The target was UPF0235 protein COW52_07215, from Bacteria.

Target sequence: MFEFISKEDERGVTLKVRVQPGASRDEIIGVVEGALRIRLTSPPVEGAANKRCIRFLSKKLRIAQSRISILRGERSREKILRVQGLTSGEVRDRLSI

Starting binder sequence: NKKAEKEAEERRKARIILEHYKKMLEDDEEVTLEEVLEFLEETLELVGLGGDPERLERMKKEVREAKKRAERKRAARRAAQ

Co-folded model of the target and the binder:
Amino acid sequence: MFEFISKEDERGVTLKVRVQPGASRDEIIGVVEGALRIRLTSPPVEGAANKRCIRFLSKKLRIAQSRISILRGERSREKILRVQGLTSGEVRDRLSI
Amino acid sequence: NKKAEKEAEERRKARIILEHYKKMLEDDEEVTLEEVLEFLEETLELVGLGGDPERLERMKKEVREAKKRAERKRAARRAAQ
């Protein structure tokens, strides 16, 4: 199981993610300190970073946004996300890490 | 009263978003105007401020003017070197 994946079961995977807002590009930096580190072009407006994070990951993973939810850390740069319907291998392959 | 408070909050959020993208154009020579206009519209939709085409067009005009100002400042700096 990959370091940034904290749980995997029959229904999906749980990810540790750290968001860095204020970038000029949405991009995956890699896995740093056990979390998937993502830069986002999100302005400092409540909810924008979370919604942009979900949209960005939805595009990378090629799944509907509704299959991605924030379990913990809605007001934190460090978040726990749930991704339904993919295995840990599929997540790693689609994120190209 | 709650309606007026909501509208004031929406204006504040829109201004923060606009200034963020104007600053991005000023700070990053590699980002294009087209990318920033797309980011602006996407962010407004994501935070529930979409569906106001007049506001969007006003904000786009400000972004375009910010790009022109940034380009003029960079050109002047290069000419002075």
């Amino acid at each position: 199981m990959f370091e940034f994946i904290s749980k995997e079961d029959e229904r999906g995977v749980t990810l540790k993610v750290r968001v860095q807002p204020g970038a000029s590009r949405d991009e995956i930096i890699g896995v740093v300190e056990g979390a998937l580190r993502i830069r986002l072009t999100s302005p400092p407006v409540e909810g924008a970073a979370n919604k942009r994070c979900i949209r960005f990951l939805s595009k990378k993973l090629r799944i509907a946004q509704s299959r991605i939810s924030i379990l913990r850390g809605e007001r934190s740069r460090e978040k726990i996300l749930r991704v339904q319907g993919l295995t840990s291998g599929e997540v790693r392959d689609r994120l190209s890490i | 009263n709650k309606k007026a408070e909501k509208e004031a909050e929406e204006r504040r959020k829109a201004r923060i978003i606009l200034e963020h993208y104007k600053k991005m154009l000023e700070d990053d020579e590699e980002v294009t105007l087209e990318e920033v206009l797309e980011f602006l519209e996407e962010t407004l939709e994501l935070v529930g401020l979409g569906g106001d085409p007049e506001r969007l067009e006003r904000m786009k005009k400000e972004v375009r003017e910010a790009k022109k100002r940034a380009e003029r400042k960079r050109a002047a700096r290069r000419a002075a070197q």

Every structure and outcome here is a computed prediction, with no affinity measurement behind it.

The first mutant, V47A, was inferior to the starting design by the score. It shortened a side chain in the binder's second helix. Neither version could be placed reliably on the target, so contacts offered no explanation. The start remained the running best.

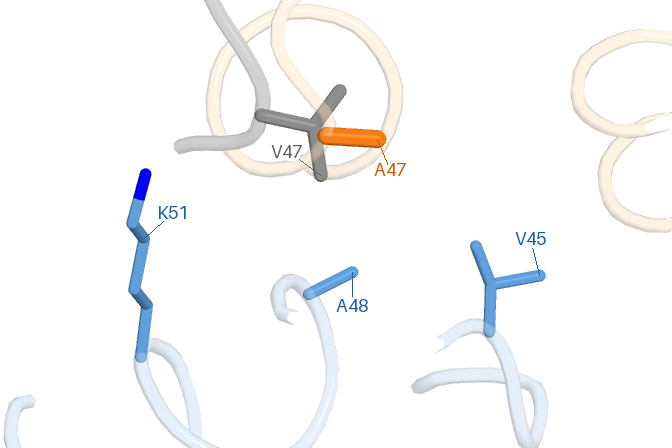
V47A near target V45, A48 and K51, with the old side chain in gray, the new one in orange and target residues in blue. Only one of the repeated predictions is pictured each time, with dashes for its possible hydrogen bonds; the text counts only contacts that most of the models share.

F39T, also in the second helix, was predicted to be harmless but brought no gain. Exchanging an aromatic ring for a small polar group left the binder's position just as uncertain, and the edit was dropped.

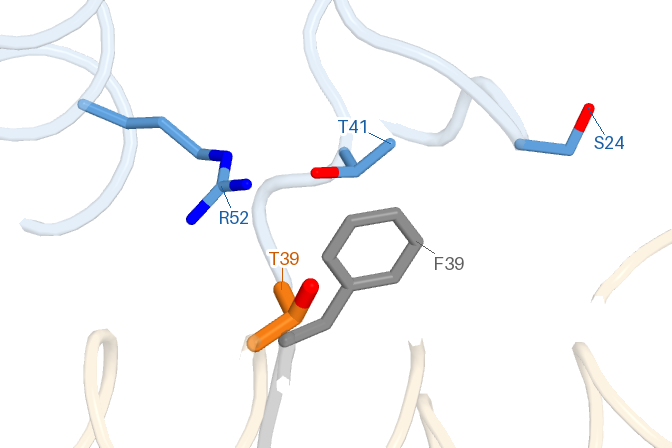
F39T with target S24, T41 and R52.

E35Q left the score about level. It removed a negative charge from the second helix while keeping the side chain's size. The new glutamine made no consistent contact with the target, and the start stayed in place.

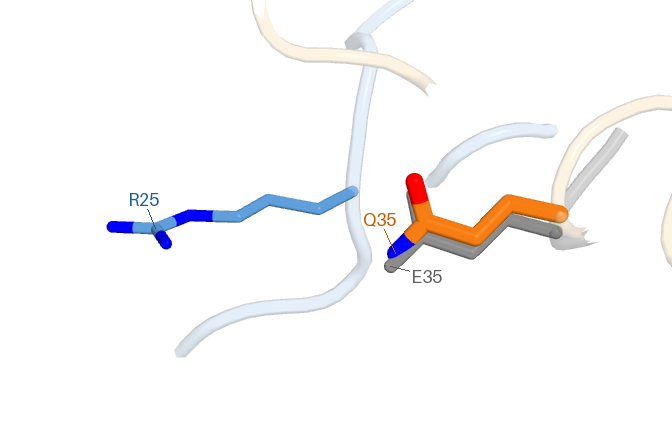
E35Q beside target R25.

In the first helix, I17W was predicted to be harmful. A branched aliphatic side chain became a large double ring, but with no dependable placement before or after, the loss could not be traced to a contact.

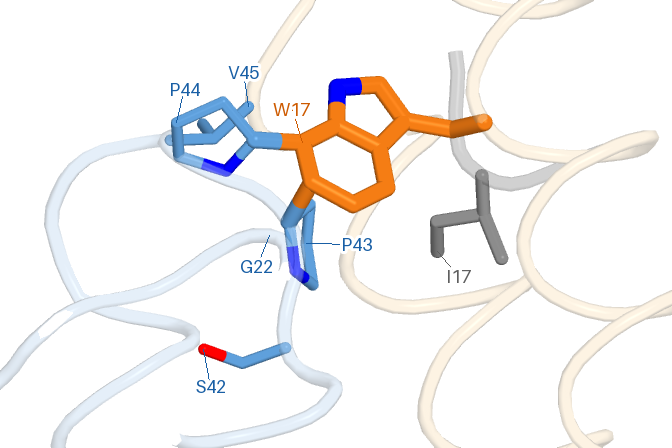
I17W with target G22, S42, P43, P44 and V45.

L46D was expected to enhance affinity and became the running best. The binder now took up a defined position, in which D46, on its second helix, lay against target K51 and formed a salt bridge with target R55. Both belong to a positively charged helix, so a carboxylate probably suited this surface better than leucine, which has no charge to offer.

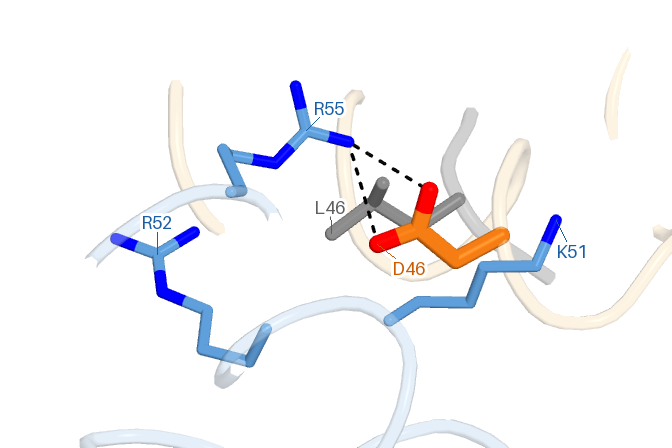
L46D among target K51, R52 and R55.

Against this new running best, E42G was inferior by the score. Binder E42, one helical turn from D46, had formed a salt bridge with target R52 and rested against target R55. With glycine, the placement became uncertain again. The lost charge pair was a likely cause, though glycine also tends to weaken helices.

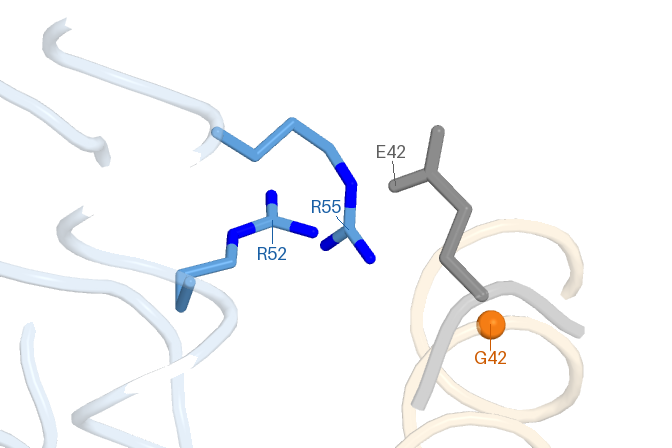
E42G with target R52 and R55.

I17W was tried again, now alongside D46, and was predicted to be very harmful. Binder I17 had touched target V45, a hydrophobic residue in a proline-rich loop. The mutant had no reliable placement, suggesting that tryptophan did not fit where isoleucine had.

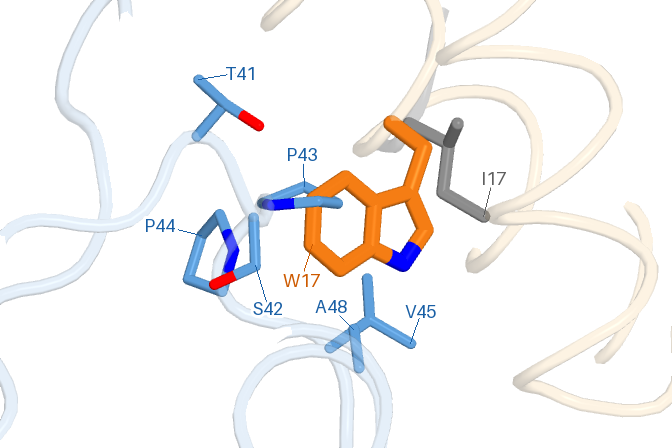
I17W laid onto the earlier design's pose, with target T41 through V45 and A48.

D46R was expected to reduce affinity sharply. The aspartate's contact with target K51 and salt bridge to target R55 gave way to an unsettled complex. Arginine would have brought positive charge to an already positive patch, which supported the inference that the aspartate's charge mattered.

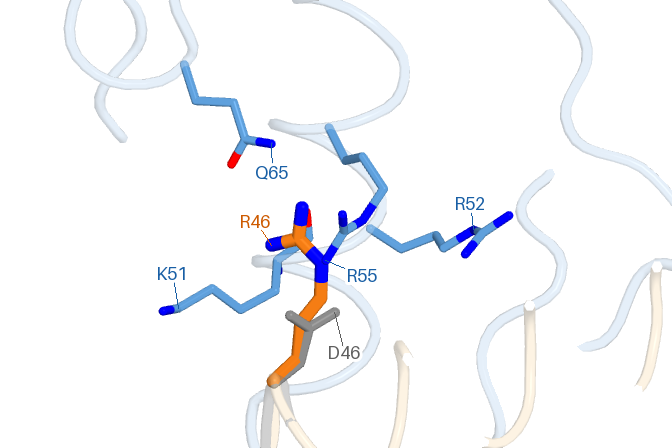
D46R laid onto the earlier design's pose, with target K51, R52, R55 and Q65.

F39W made no appreciable difference to the score. Binder F39 had only grazed target T41 and R52, whereas tryptophan lay more fully against both. Extra contact with these polar residues apparently offered little, and phenylalanine was retained.

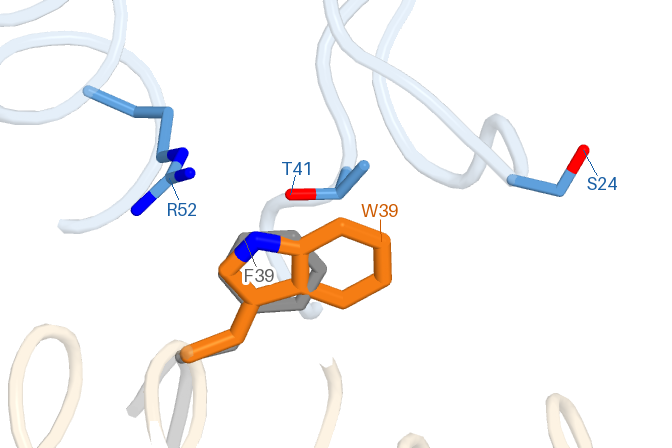
F39W with target S24, T41 and R52.

At the same position, F39D was predicted to be harmful. In place of the ring's faint contacts, aspartate made a hydrogen bond to target T41 and a salt bridge with target R52. Elsewhere, however, binder K13 lost touch with target V45, and binder D28 lost its hydrogen bond and close contact with target S24. The local gains may have come at the expense of the wider fit.

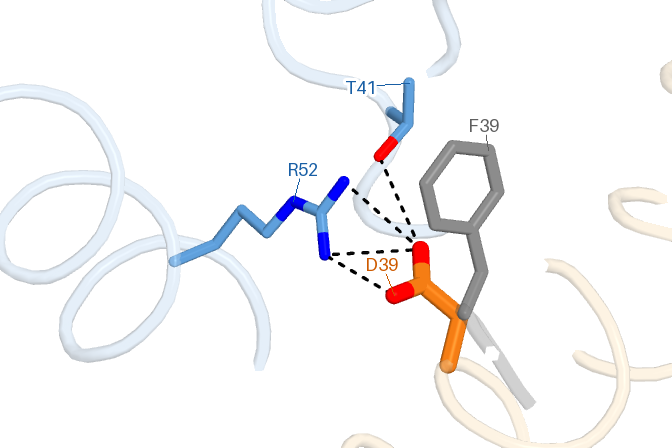
F39D beside target T41 and R52.

I17L proved inferior by the score. Leucine kept isoleucine's contact with target V45 and added one with target P43, so the contacts alone did not explain the decline. The two side chains have the same size but branch differently, which hinted that shape mattered here.

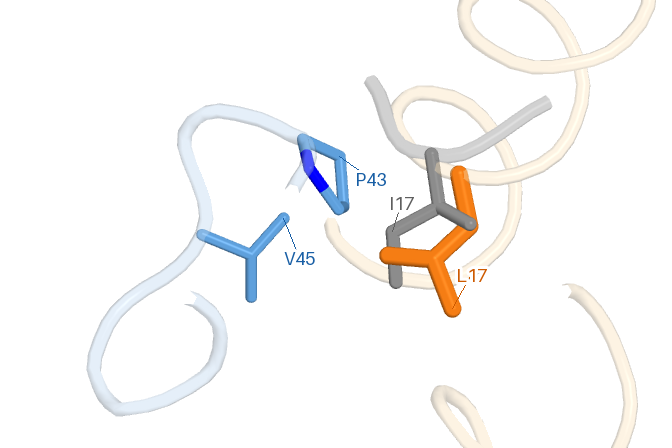
I17L against target P43 and V45.

K13M, in the first helix, was predicted to be harmless, without benefit. Methionine leaned on target V45 just as lysine had. That contact probably relied on the nonpolar length of the side chain, with the charge playing little part. The running best still carried only L46D.

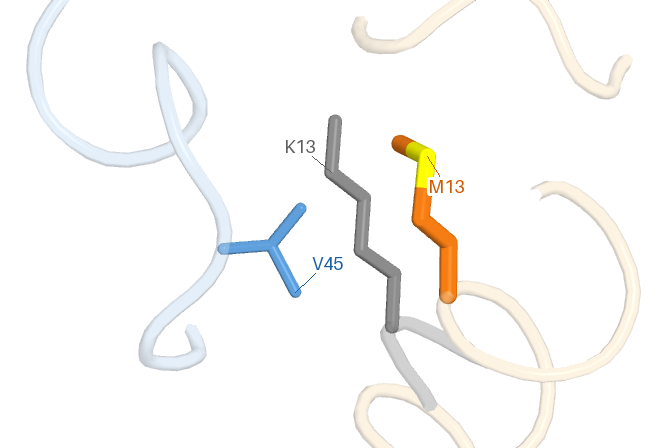
K13M next to target V45.

Reduced affinity was expected for E42Y. Glutamate's salt bridge with target R52 and contact with target R55 disappeared, and tyrosine found no lasting partner. Both a tiny and a large uncharged replacement had now fared poorly, pointing to a need for the acid.

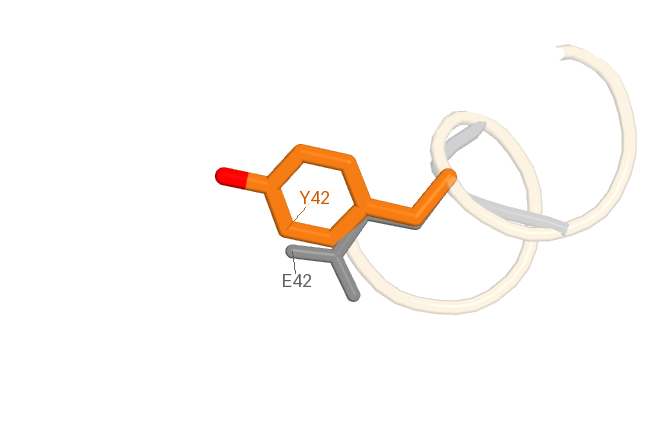
E42Y, with the old binder laid onto the new pose and no target residue close enough to be drawn.

T43L was far inferior by the score. Binder T43, in the second helix, had sat against target P43, and with leucine the complex could no longer be modelled with confidence. A plausible reading was that the larger side chain crowded the target's loop.

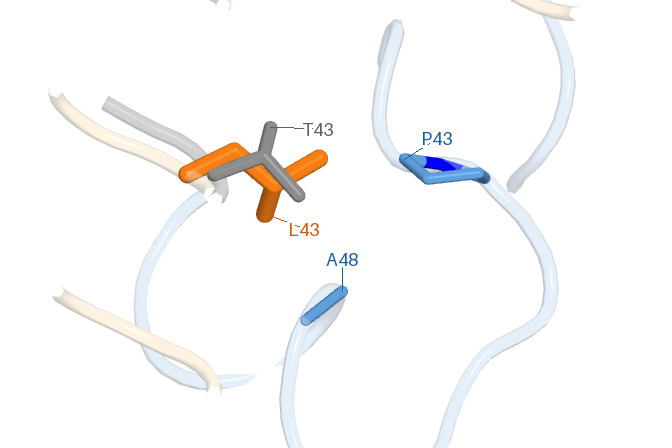
T43L with target P43 and A48.

H20Y, in the first helix, was expected to enhance affinity greatly and joined L46D in the running best. Histidine had hydrogen-bonded to the backbone of target T41 while lying against target S42 and P43. Tyrosine kept those two surface contacts and made hydrogen bonds to target T41 and the backbone of target S42. Its longer reach probably let the hydroxyl engage the loop while the ring covered the proline, a favorable partner for aromatic side chains.

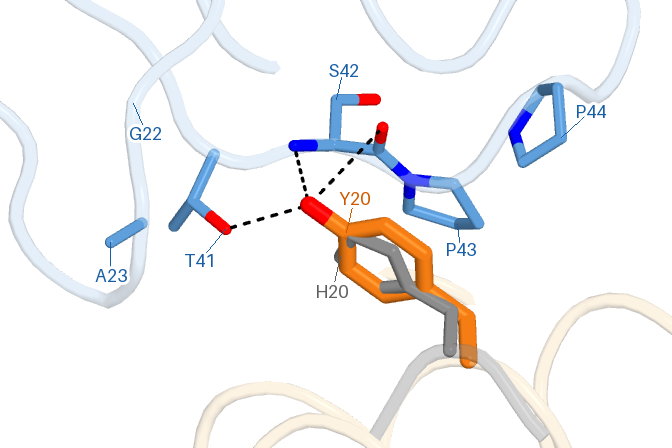
H20Y with target G22, A23, T41, S42, P43 and P44.

On that background, F39Q was far superior by the score and was also carried forward. Phenylalanine had rested against target R52. Glutamine instead hydrogen-bonded to the backbone of target S24 and to target T41, linking two loop segments. Polarity alone seemed insufficient, since threonine and aspartate had not helped, albeit in earlier backgrounds. Glutamine is longer than either, and its amide both donates and accepts hydrogen bonds, which may have let it span the two partners.

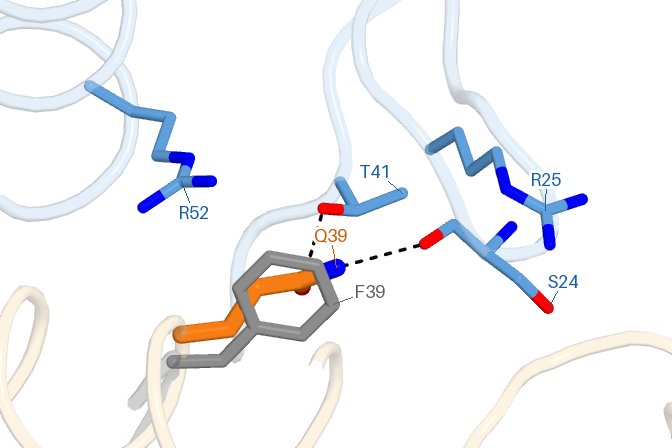
F39Q with target S24, R25, T41 and R52.

T32Y, in the loop between the binder's helices, was predicted to be harmful. Threonine had just brushed target R25, while tyrosine held no persistent contact. Nearby, binder E30 lost its backbone hydrogen bond to target R25, so the bulky ring may have disturbed the binder's loop. The edit was not kept.

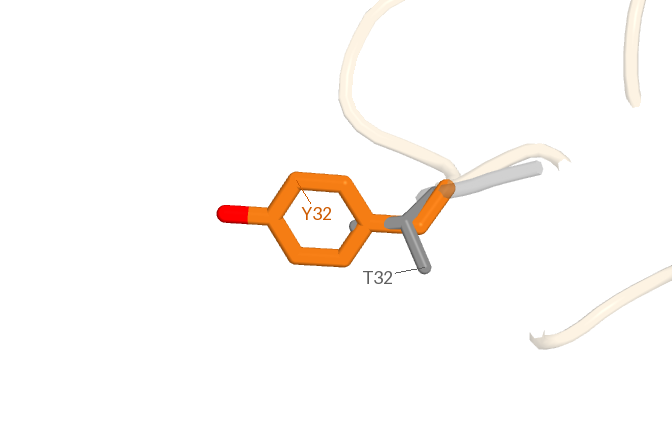
T32Y, with no target residue close enough to be drawn.

A large drop in affinity was predicted for Y21D. Binder Y21, in the first helix, had made only marginal contact with target P43, and aspartate made no steady contact at all. Although binder Y20 gained contact with target T41, binder I17 left target V45, binder Q39 lost its hydrogen bond to target T41, and binder E45 lost its salt bridge with target R55. Such scattered losses suggested that Y21 supported the arrangement of the binder's helices.

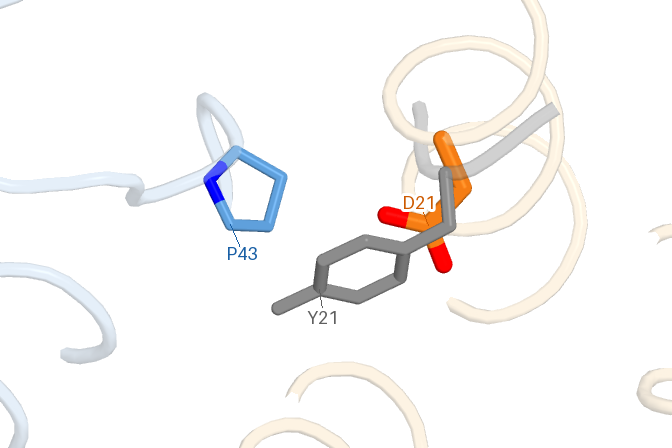
Y21D near target P43.

I17Y was expected to reduce affinity substantially. Tyrosine touched target P43 and V45, as isoleucine did in the running best, and binder Q39 gained contact with target T41. However, binder K13, I16 and V31 lost their contacts with target V45, P44 and S24, respectively. As with tryptophan, the ring probably fitted poorly, displacing other parts of the interface.

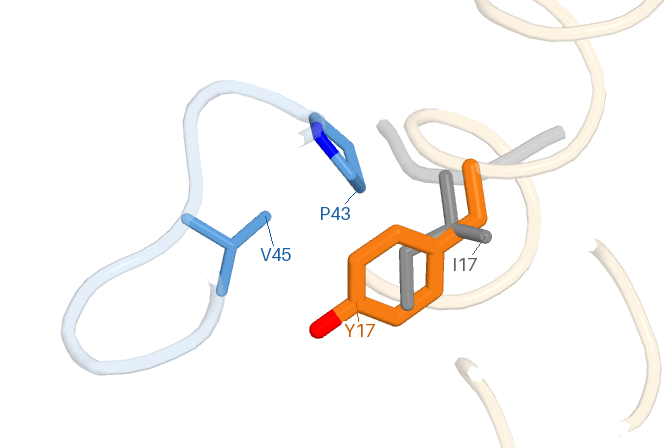
I17Y against target P43 and V45.

The best design overall was L46D/H20Y/F39Q, far superior to the start by the score and with a confidently predicted interface.

Final binder sequence: NKKAEKEAEERRKARIILEYYKKMLEDDEEVTLEEVLEQLEETLEDVGLGGDPERLERMKKEVREAKKRAERKRAARRAAQ

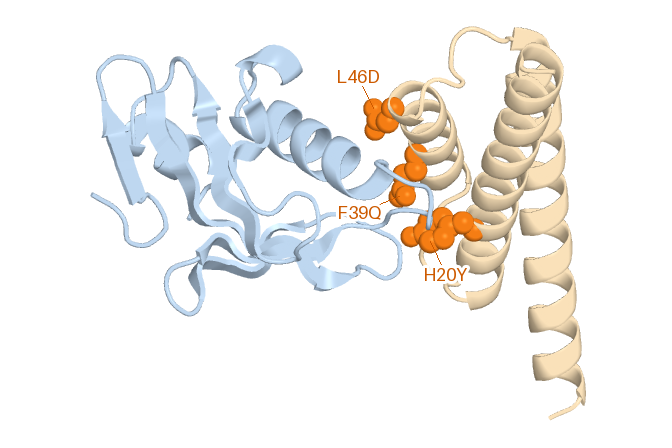
The final complex, with the target in pale blue, the binder in pale orange and the side chains that differ from the start as orange spheres.

For this target, the predictions favored acidic side chains facing the basic helix. In the final model, binder D46 and E45 paired with target R55, binder E42 with target R52 and K59, and binder E38 with target K59. The evidence was strongest for the acids at binder positions 42 and 46, as the other two were never edited.

At the target's loop from P43 to V45, the predictions favored a close, largely nonpolar fit, with isoleucine at binder position 17, a small threonine at 43, and either lysine or methionine at 13. Binder I16 and V47 added to this cover. The largest predicted gains came from side chains that hydrogen-bonded to the target's loops: tyrosine at binder position 20 for target T41 and S42, and glutamine at 39 for target S24 and T41. Binder D28, E30 and E35 supplied further polar contacts with target S24 and R25.

The predictions argued against a positive charge at binder position 46, loss of the acid at 42, aromatic rings or even leucine at 17, extra bulk at 32 or 43, and aspartate at 21 or 39. They favored a new contact only when the rest of the interface held together around it.